A minibinder for a Sphaerotilaceae PEP-CTERM protein

The starting design is a helical minibinder of 68 residues, set against a PEP-CTERM protein sorting domain-containing protein from Sphaerotilaceae. Every structure and outcome described here is a computed prediction, and none has been verified by experiment.

Target sequence: MSSPRLFAFATLISLAATFVEPAQAQSYSFNQTGYADGATLSGHFAGSDLDGNGWLYAYELTEFELNWSGNRAVQAFNLGFSERAGLEFELSSGTLSHMAAFSQNEEGVRFFSFDSKGWPSYMIPGVVADERLGLVSMSWEPLQVTAAVPEPQSLALLMAGMGFIGLWSQRRRAH

Starting binder: SIAAQRAKLTVNYYKTLFEPLKANPAKLAEYGEQAAEDTLKDALSYKESNPEAYDKLMKVYNEMVAAL

Backbone model:
Amino acid sequence: MSSPRLFAFATLISLAATFVEPAQAQSYSFNQTGYADGATLSGHFAGSDLDGNGWLYAYELTEFELNWSGNRAVQAFNLGFSERAGLEFELSSGTLSHMAAFSQNEEGVRFFSFDSKGWPSYMIPGVVADERLGLVSMSWEPLQVTAAVPEPQSLALLMAGMGFIGLWSQRRRAH
Amino acid sequence: SIAAQRAKLTVNYYKTLFEPLKANPAKLAEYGEQAAEDTLKDALSYKESNPEAYDKLMKVYNEMVAAL
């Protein structure tokens, strides 16, 4: 009794595994202090320079998380991958030119936001806002970005998972 | 309203921006003229639609100019 559904599943999984390219995303963490009440802005991002121009942009990211600790001016919030709005990061120098993120409702009204080049003249290194409530907090300290060490267990789990799937489908067919 | 909330944010934004400029002569010298110009521009945008926001922004603008 053949199992064409098991063959199709194994083929689909194998093809999905071969679409994991390029295999290496570059990962970074970030942190900014200088906000009132000892508050911090922090997070991480990962991505690959898809057009090879030496810059990492928001559309090239595969991960993004931003965490605002909160202070008396602006309550705590987090922004995820869907809230990434802008990134300009030079890979060779490790220099961040710009980071921006915001959440919004279905009508496009912004709720929580961060911008590393605050209006009016891009002079403010950090602006955190609750835009619905008209609340804002600012930092004049630079946002610091550090290369993150890749997690070897994640790569090992991926490789082990692909090997297990391949061995499982091949060995069952041999019997 | 959404427009009233935006105006409130704009007023608070320029007030918050001015505090470190007021406290730091080097920052005021470098950024003060641009900050005042932008505050005036945004104040004028409210003159007809939100006179209260206009008045608050003009107050901030006048304080910026006086500090320069």

The binder's first helix runs from the target's loop residues Val109 and Arg132, across Val127, Val136 and Met138 in its strands, to Trp140. Along the way, binder Asn12 and Tyr13 hydrogen bond to the backbone of target Gly134 and Trp119, respectively. The second helix meets target Pro120, Ser121, Met123 and Trp140. Each variant is compared with the parent sequence, the best design up to that point, and all changes are in the binder.

Gln5Phe, Asn12Leu and Ala35Asn together have a large negative predicted effect. In the parent, Gln5 rests against target Arg132, Asn12 bonds to the Gly134 backbone, and Ala35 only grazes Met123. The variant cannot be placed reliably on the target, so its contacts are unknown. Leucine cannot make asparagine's side-chain hydrogen bond, but any of the changes could be responsible. None is kept.

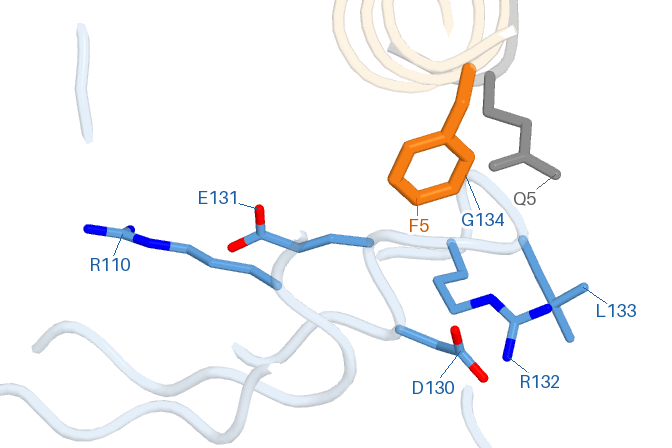
Gln5Phe, with the variant overlaid on the parent's pose, near target Glu131, Arg132 and Leu133; the old side chain is gray, the new one orange and the target's residues blue. These views use one predicted model apiece and draw its polar contacts as dashes; the discussion ignores those that don't recur across predictions.

With Pro20Phe, predicted affinity rises. The proline, in the first helix, touches only target Trp140, whereas phenylalanine also reaches Met138 and Ser139. Binder Tyr13 loses contact with Ile124, and Leu17 with Trp140. The larger nonpolar side chain probably covers this patch better, and removing proline may also steady the helix. This variant becomes the parent sequence.

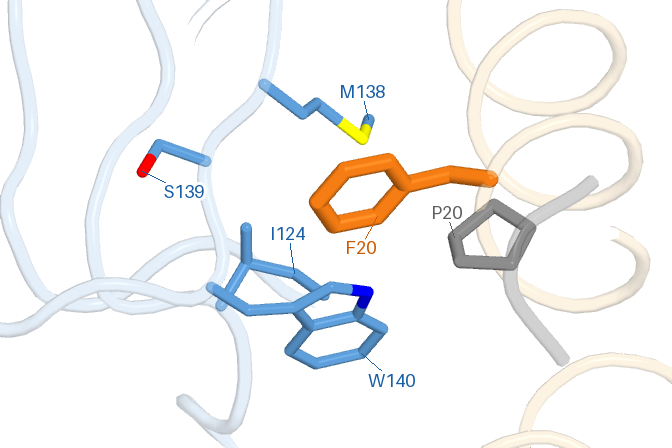
Pro20Phe beside target Met138, Ser139 and Trp140.

Combining Leu9Glu with Thr16Ile makes predicted affinity fall sharply. Leu9 lies against target Glu131 and Gly134; glutamate loses Gly134 and puts its negative charge close to that of Glu131. Isoleucine at 16 keeps threonine's contact with Val136 but loses Met138. Charge repulsion is a plausible cause, though the changes are not separated. New hydrogen bonds from binder Gln34 and Asp38 to Ser121 do not compensate, and the parent stays.

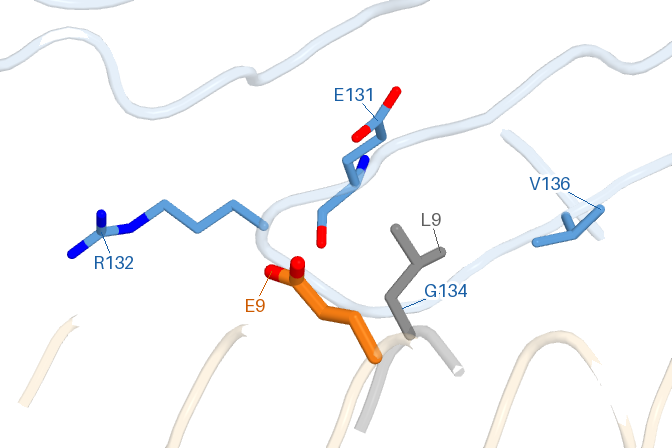
Leu9Glu near target Glu131, Arg132 and Gly134.

For Tyr13Glu, predicted affinity is lower. Tyrosine bonds to the backbone of target Trp119 and packs against that residue and Met138. Glutamate touches Trp119 and Val136, but loses both the bond and Met138. A charged group is probably a poor substitute for a ring in these largely nonpolar surroundings, and Tyr13 is retained.

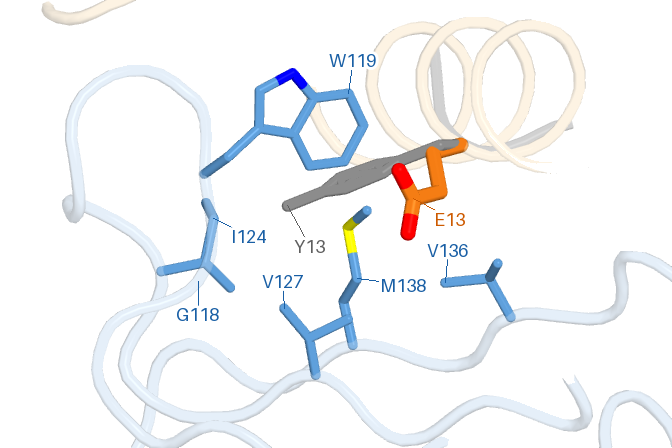
Tyr13Glu among target Trp119, Val127, Val136 and Met138.

Gln5Asn leaves predicted affinity essentially unchanged. The shorter amide still lies against target Arg132 and adds a hydrogen bond to its backbone, while binder Tyr14 picks up Pro120. A bond near the edge of the interface may gain little over one made with water. The parent keeps Gln5.

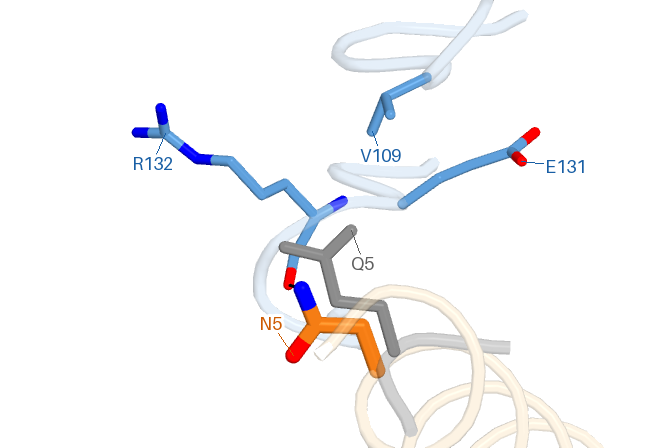
Gln5Asn next to target Val109, Glu131 and Arg132.

When Tyr13Phe, Phe20Leu and Tyr31Ser are made together, the predicted effect is negative. Phe13 still packs against target Trp119 and Met138 but lacks the hydroxyl for the backbone bond. Leu20 reaches the same residues as phenylalanine. In the second helix, Ser31 gives up tyrosine's contacts with Met123 and Trp140 and only brushes Tyr122. The losses at 13 and 31 are the likelier causes, and the set is dropped.

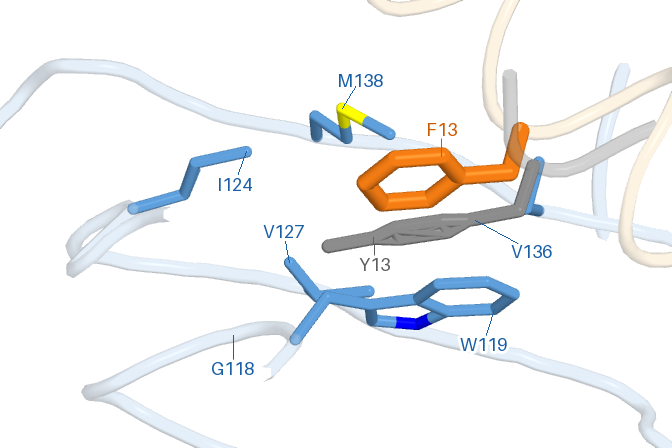
Tyr13Phe with target Trp119, Val136 and Met138.

Leu21Val paired with Gln34Lys gives higher predicted affinity. Valine touches target Trp140, as leucine does. Gln34 makes only glancing contact with Pro120 and Ser121, while lysine lies against Ser121 and Met123, perhaps helped by its long aliphatic stem. Binder Tyr14 also gains Pro120, and Asp38 bonds to Ser121. The pair shares the credit and enters the parent sequence.

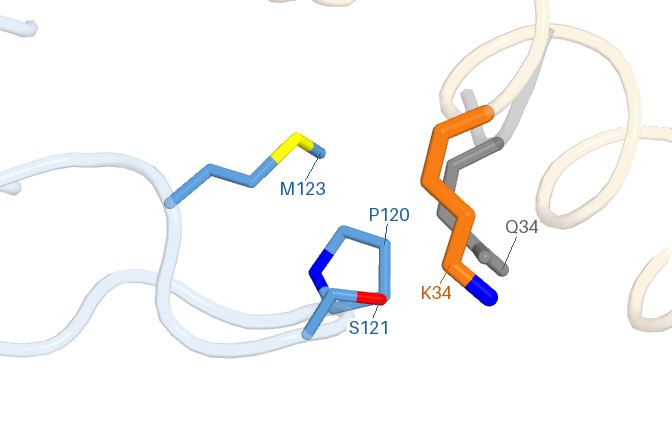
Gln34Lys beside target Pro120, Ser121 and Met123.

After Lys27Ala, predicted affinity falls steeply. Both side chains touch target Trp140 from the second helix, so the contacts alone do not explain the loss. Lysine can lay its chain and positive charge over an indole ring in a way that a methyl group cannot, which may matter here. Lys27 stays.

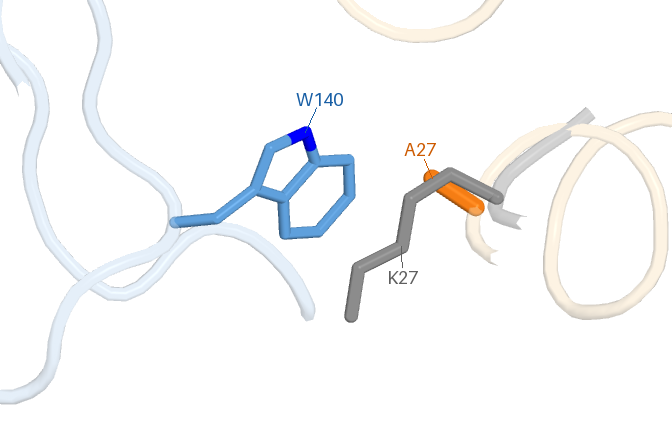
Lys27Ala beside target Trp140.

Val21Leu, restoring the starting residue, has a negative predicted effect. Either side chain reaches target Trp140, and the differences lie elsewhere. Binder Leu17 gains Pro120, but Tyr14 loses it, Phe20 loses Ile124, and Asp38 no longer bonds to Ser121. With these neighbors, the longer side chain may shift how the helices sit. The parent keeps Val21.

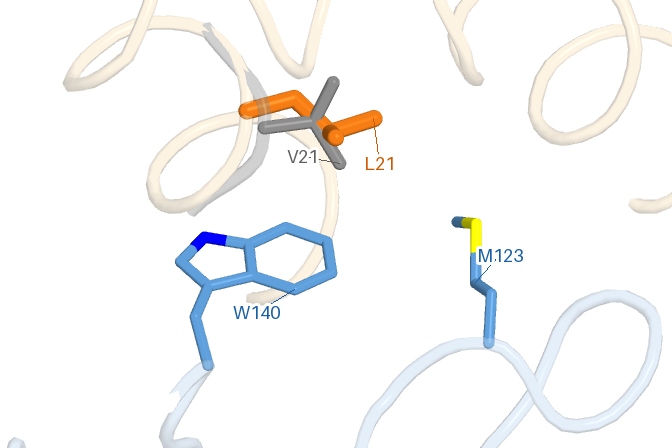
Val21Leu near target Met123 and Trp140.

With Asp38Tyr, the predicted effect is positive. Aspartate touches target Pro120 and hydrogen bonds to Ser121. Tyrosine gives up that bond but packs against Trp119, Pro120 and Ser121, suggesting that this loop favors a broad ring over a small charged group. Binder Leu17 also gains Pro120, and binder Arg6 is no longer close to the like charge of target Arg110. The change is carried forward.

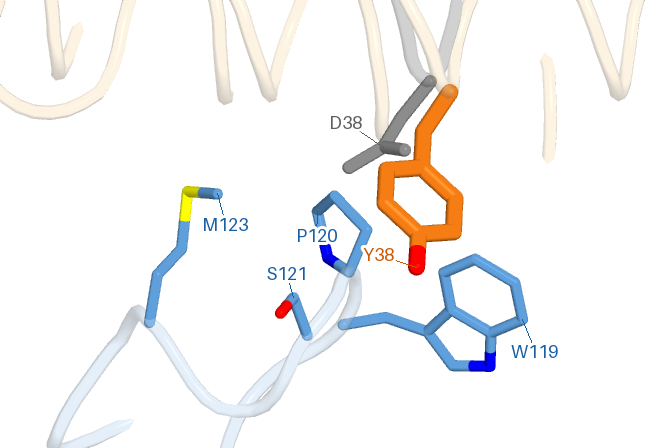
Asp38Tyr against target Trp119, Pro120 and Ser121.

Asn12Asp lowers predicted affinity. Aspartate remains against target Gly134 but loses the backbone hydrogen bond, and binder Lys34 loses Met123. The two side chains are nearly the same shape, but only asparagine can donate a hydrogen bond, which is probably what this backbone needs. Asn12 is retained.

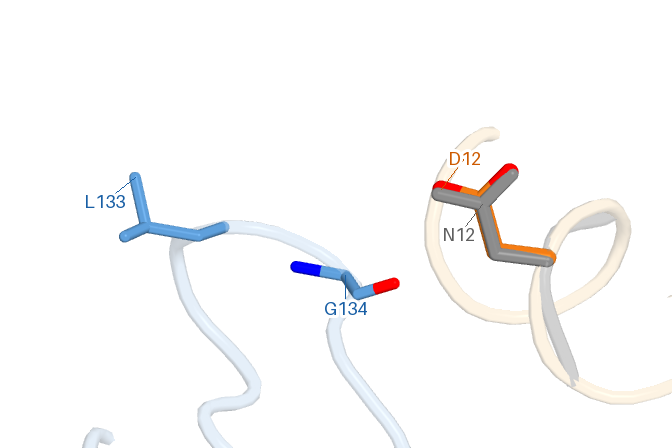
Asn12Asp beside target Leu133 and Gly134.

Tyr13Met brings a large fall in predicted affinity. Methionine keeps tyrosine's contacts with target Trp119, Val127 and Val136 and adds Pro120, while binder Thr10 gains Trp119. However, the Met138 contact and the bond to the Trp119 backbone disappear. Every replacement tried here loses that bond, so nonpolar bulk alone seems insufficient. The parent is unchanged.

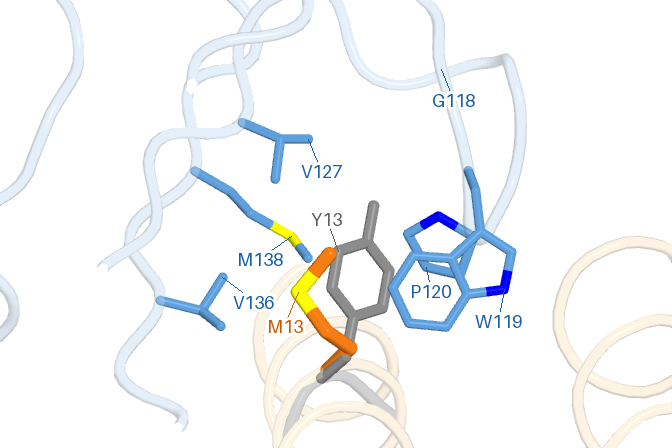
Tyr13Met among target Trp119, Pro120, Val127 and Val136.

For Met64Ile, the predicted effect is negative. This position is in the third helix, and neither residue makes lasting contact with the target. Binder Lys34 does lose Met123, so the branched side chain may disturb the binder's own packing, but the contacts give no direct explanation. Met64 stays.

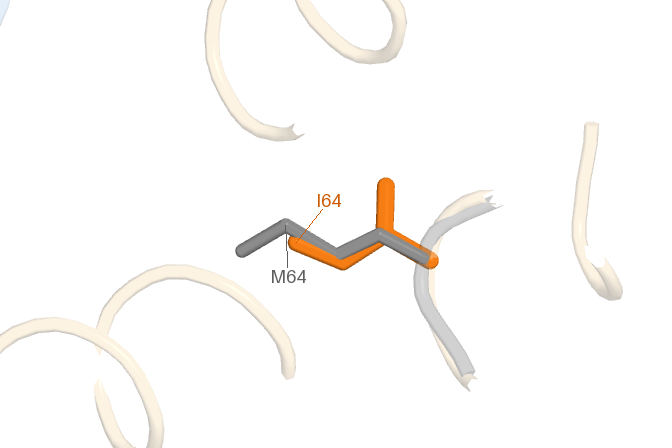
Met64Ile, with no target residue close enough to be drawn.

With Phe20Met, Tyr38Asp and Asn62His combined, predicted affinity is lower. Met20 keeps target Met138, Ser139 and Trp140 and adds a bond from its own backbone to Trp140, but loses Ile124. Asp38 touches and bonds to Trp119 while losing Pro120 and Ser121. Position 62 stays clear of the target. Binder Tyr13, Tyr31 and Lys34 also lose some packing. Undoing the earlier gain at 38 probably contributes, though it is not isolated here, and the set is discarded.

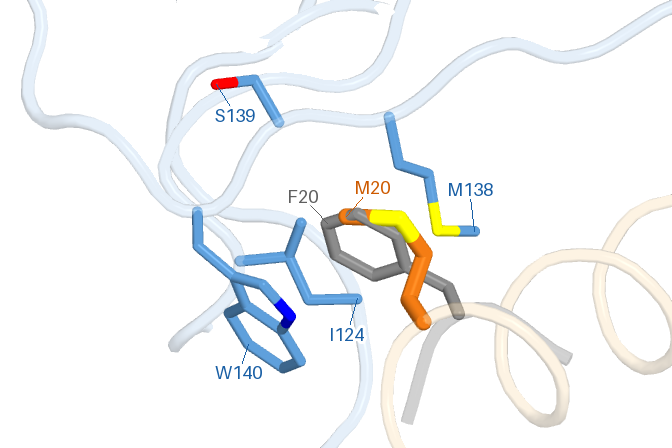
Phe20Met near target Ile124, Met138, Ser139 and Trp140.

Predicted affinity under Tyr31Ile falls. Isoleucine touches target Met123 and Trp140 just as tyrosine does, so the cause is not evident from the contacts. A short, branched side chain may cover them less fully than a longer one. The parent keeps Tyr31.

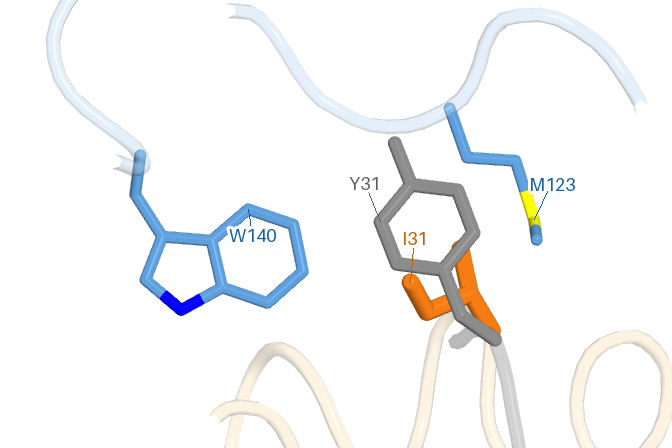
Tyr31Ile beside target Met123 and Trp140.

Phe20Leu, Val21Leu and Tyr31Lys together raise predicted affinity. Leu20 keeps target Met138 and Trp140 but loses Ile124 and Ser139, and Leu21 stays on Trp140. Lys31 preserves tyrosine's packing against Met123 and Trp140 and adds a hydrogen bond to the Met123 backbone. Binder Leu17 trades Pro120 and Ile124 for Met123, and Tyr13 loses Val136. The new bond may help, and since Val21Leu alone is unfavorable beside Phe20 and Tyr31, its effect may depend on its neighbors. No change can be credited individually, and all are kept.

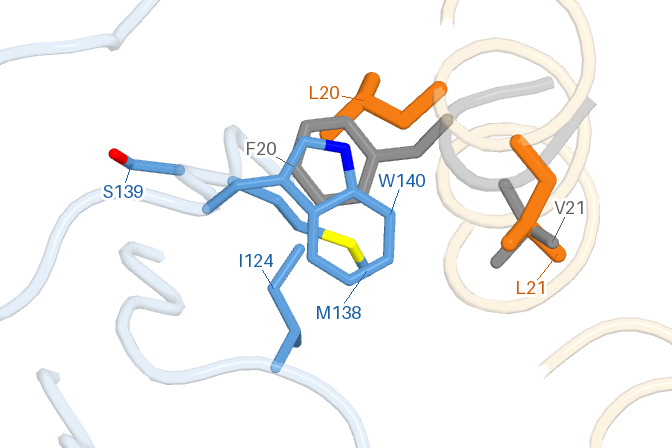
Phe20Leu and Val21Leu near target Ile124, Met138, Ser139 and Trp140.

This variant is the best design overall, with a confidently modelled interface and much higher predicted affinity than the start. Its net changes are Pro20Leu, Tyr31Lys, Gln34Lys and Asp38Tyr.

Final binder: SIAAQRAKLTVNYYKTLFELLKANPAKLAEKGEKAAEYTLKDALSYKESNPEAYDKLMKVYNEMVAAL

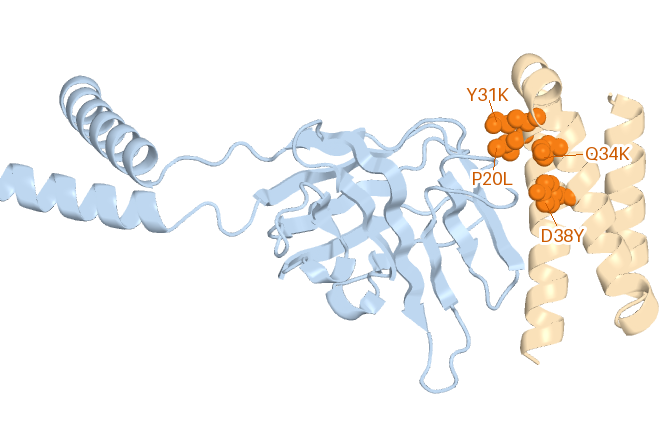
The whole final complex, with the target in pale blue, the binder in pale orange and the side chains that differ from the start as orange spheres.

On this target, the predictions favor a first helix that combines nonpolar packing with hydrogen bonds to the target's backbone. Binder position 13 prefers tyrosine, which bonds to Trp119 and packs against Val127 and Met138, and position 12 prefers asparagine for its bond to Gly134. Leu9, Thr16 and Leu17 supply the surrounding packing. Position 20 suits a sizeable nonpolar residue against Met138 and Trp140, while the choice of valine or leucine at 21 appears to depend on context.

In the second helix, the predictions favor long side chains: lysine at 27 against target Trp140, lysines at 31 and 34 along Met123 (each introduced with other changes), and tyrosine at 38 over Pro120 and Ser121. They argue against acidic residues at 12, 13 and 38, and probably at 9 beside target Glu131. They also disfavor alanine at 27, short side chains at 31, methionine at 13 and, even away from the interface, isoleucine in place of Met64.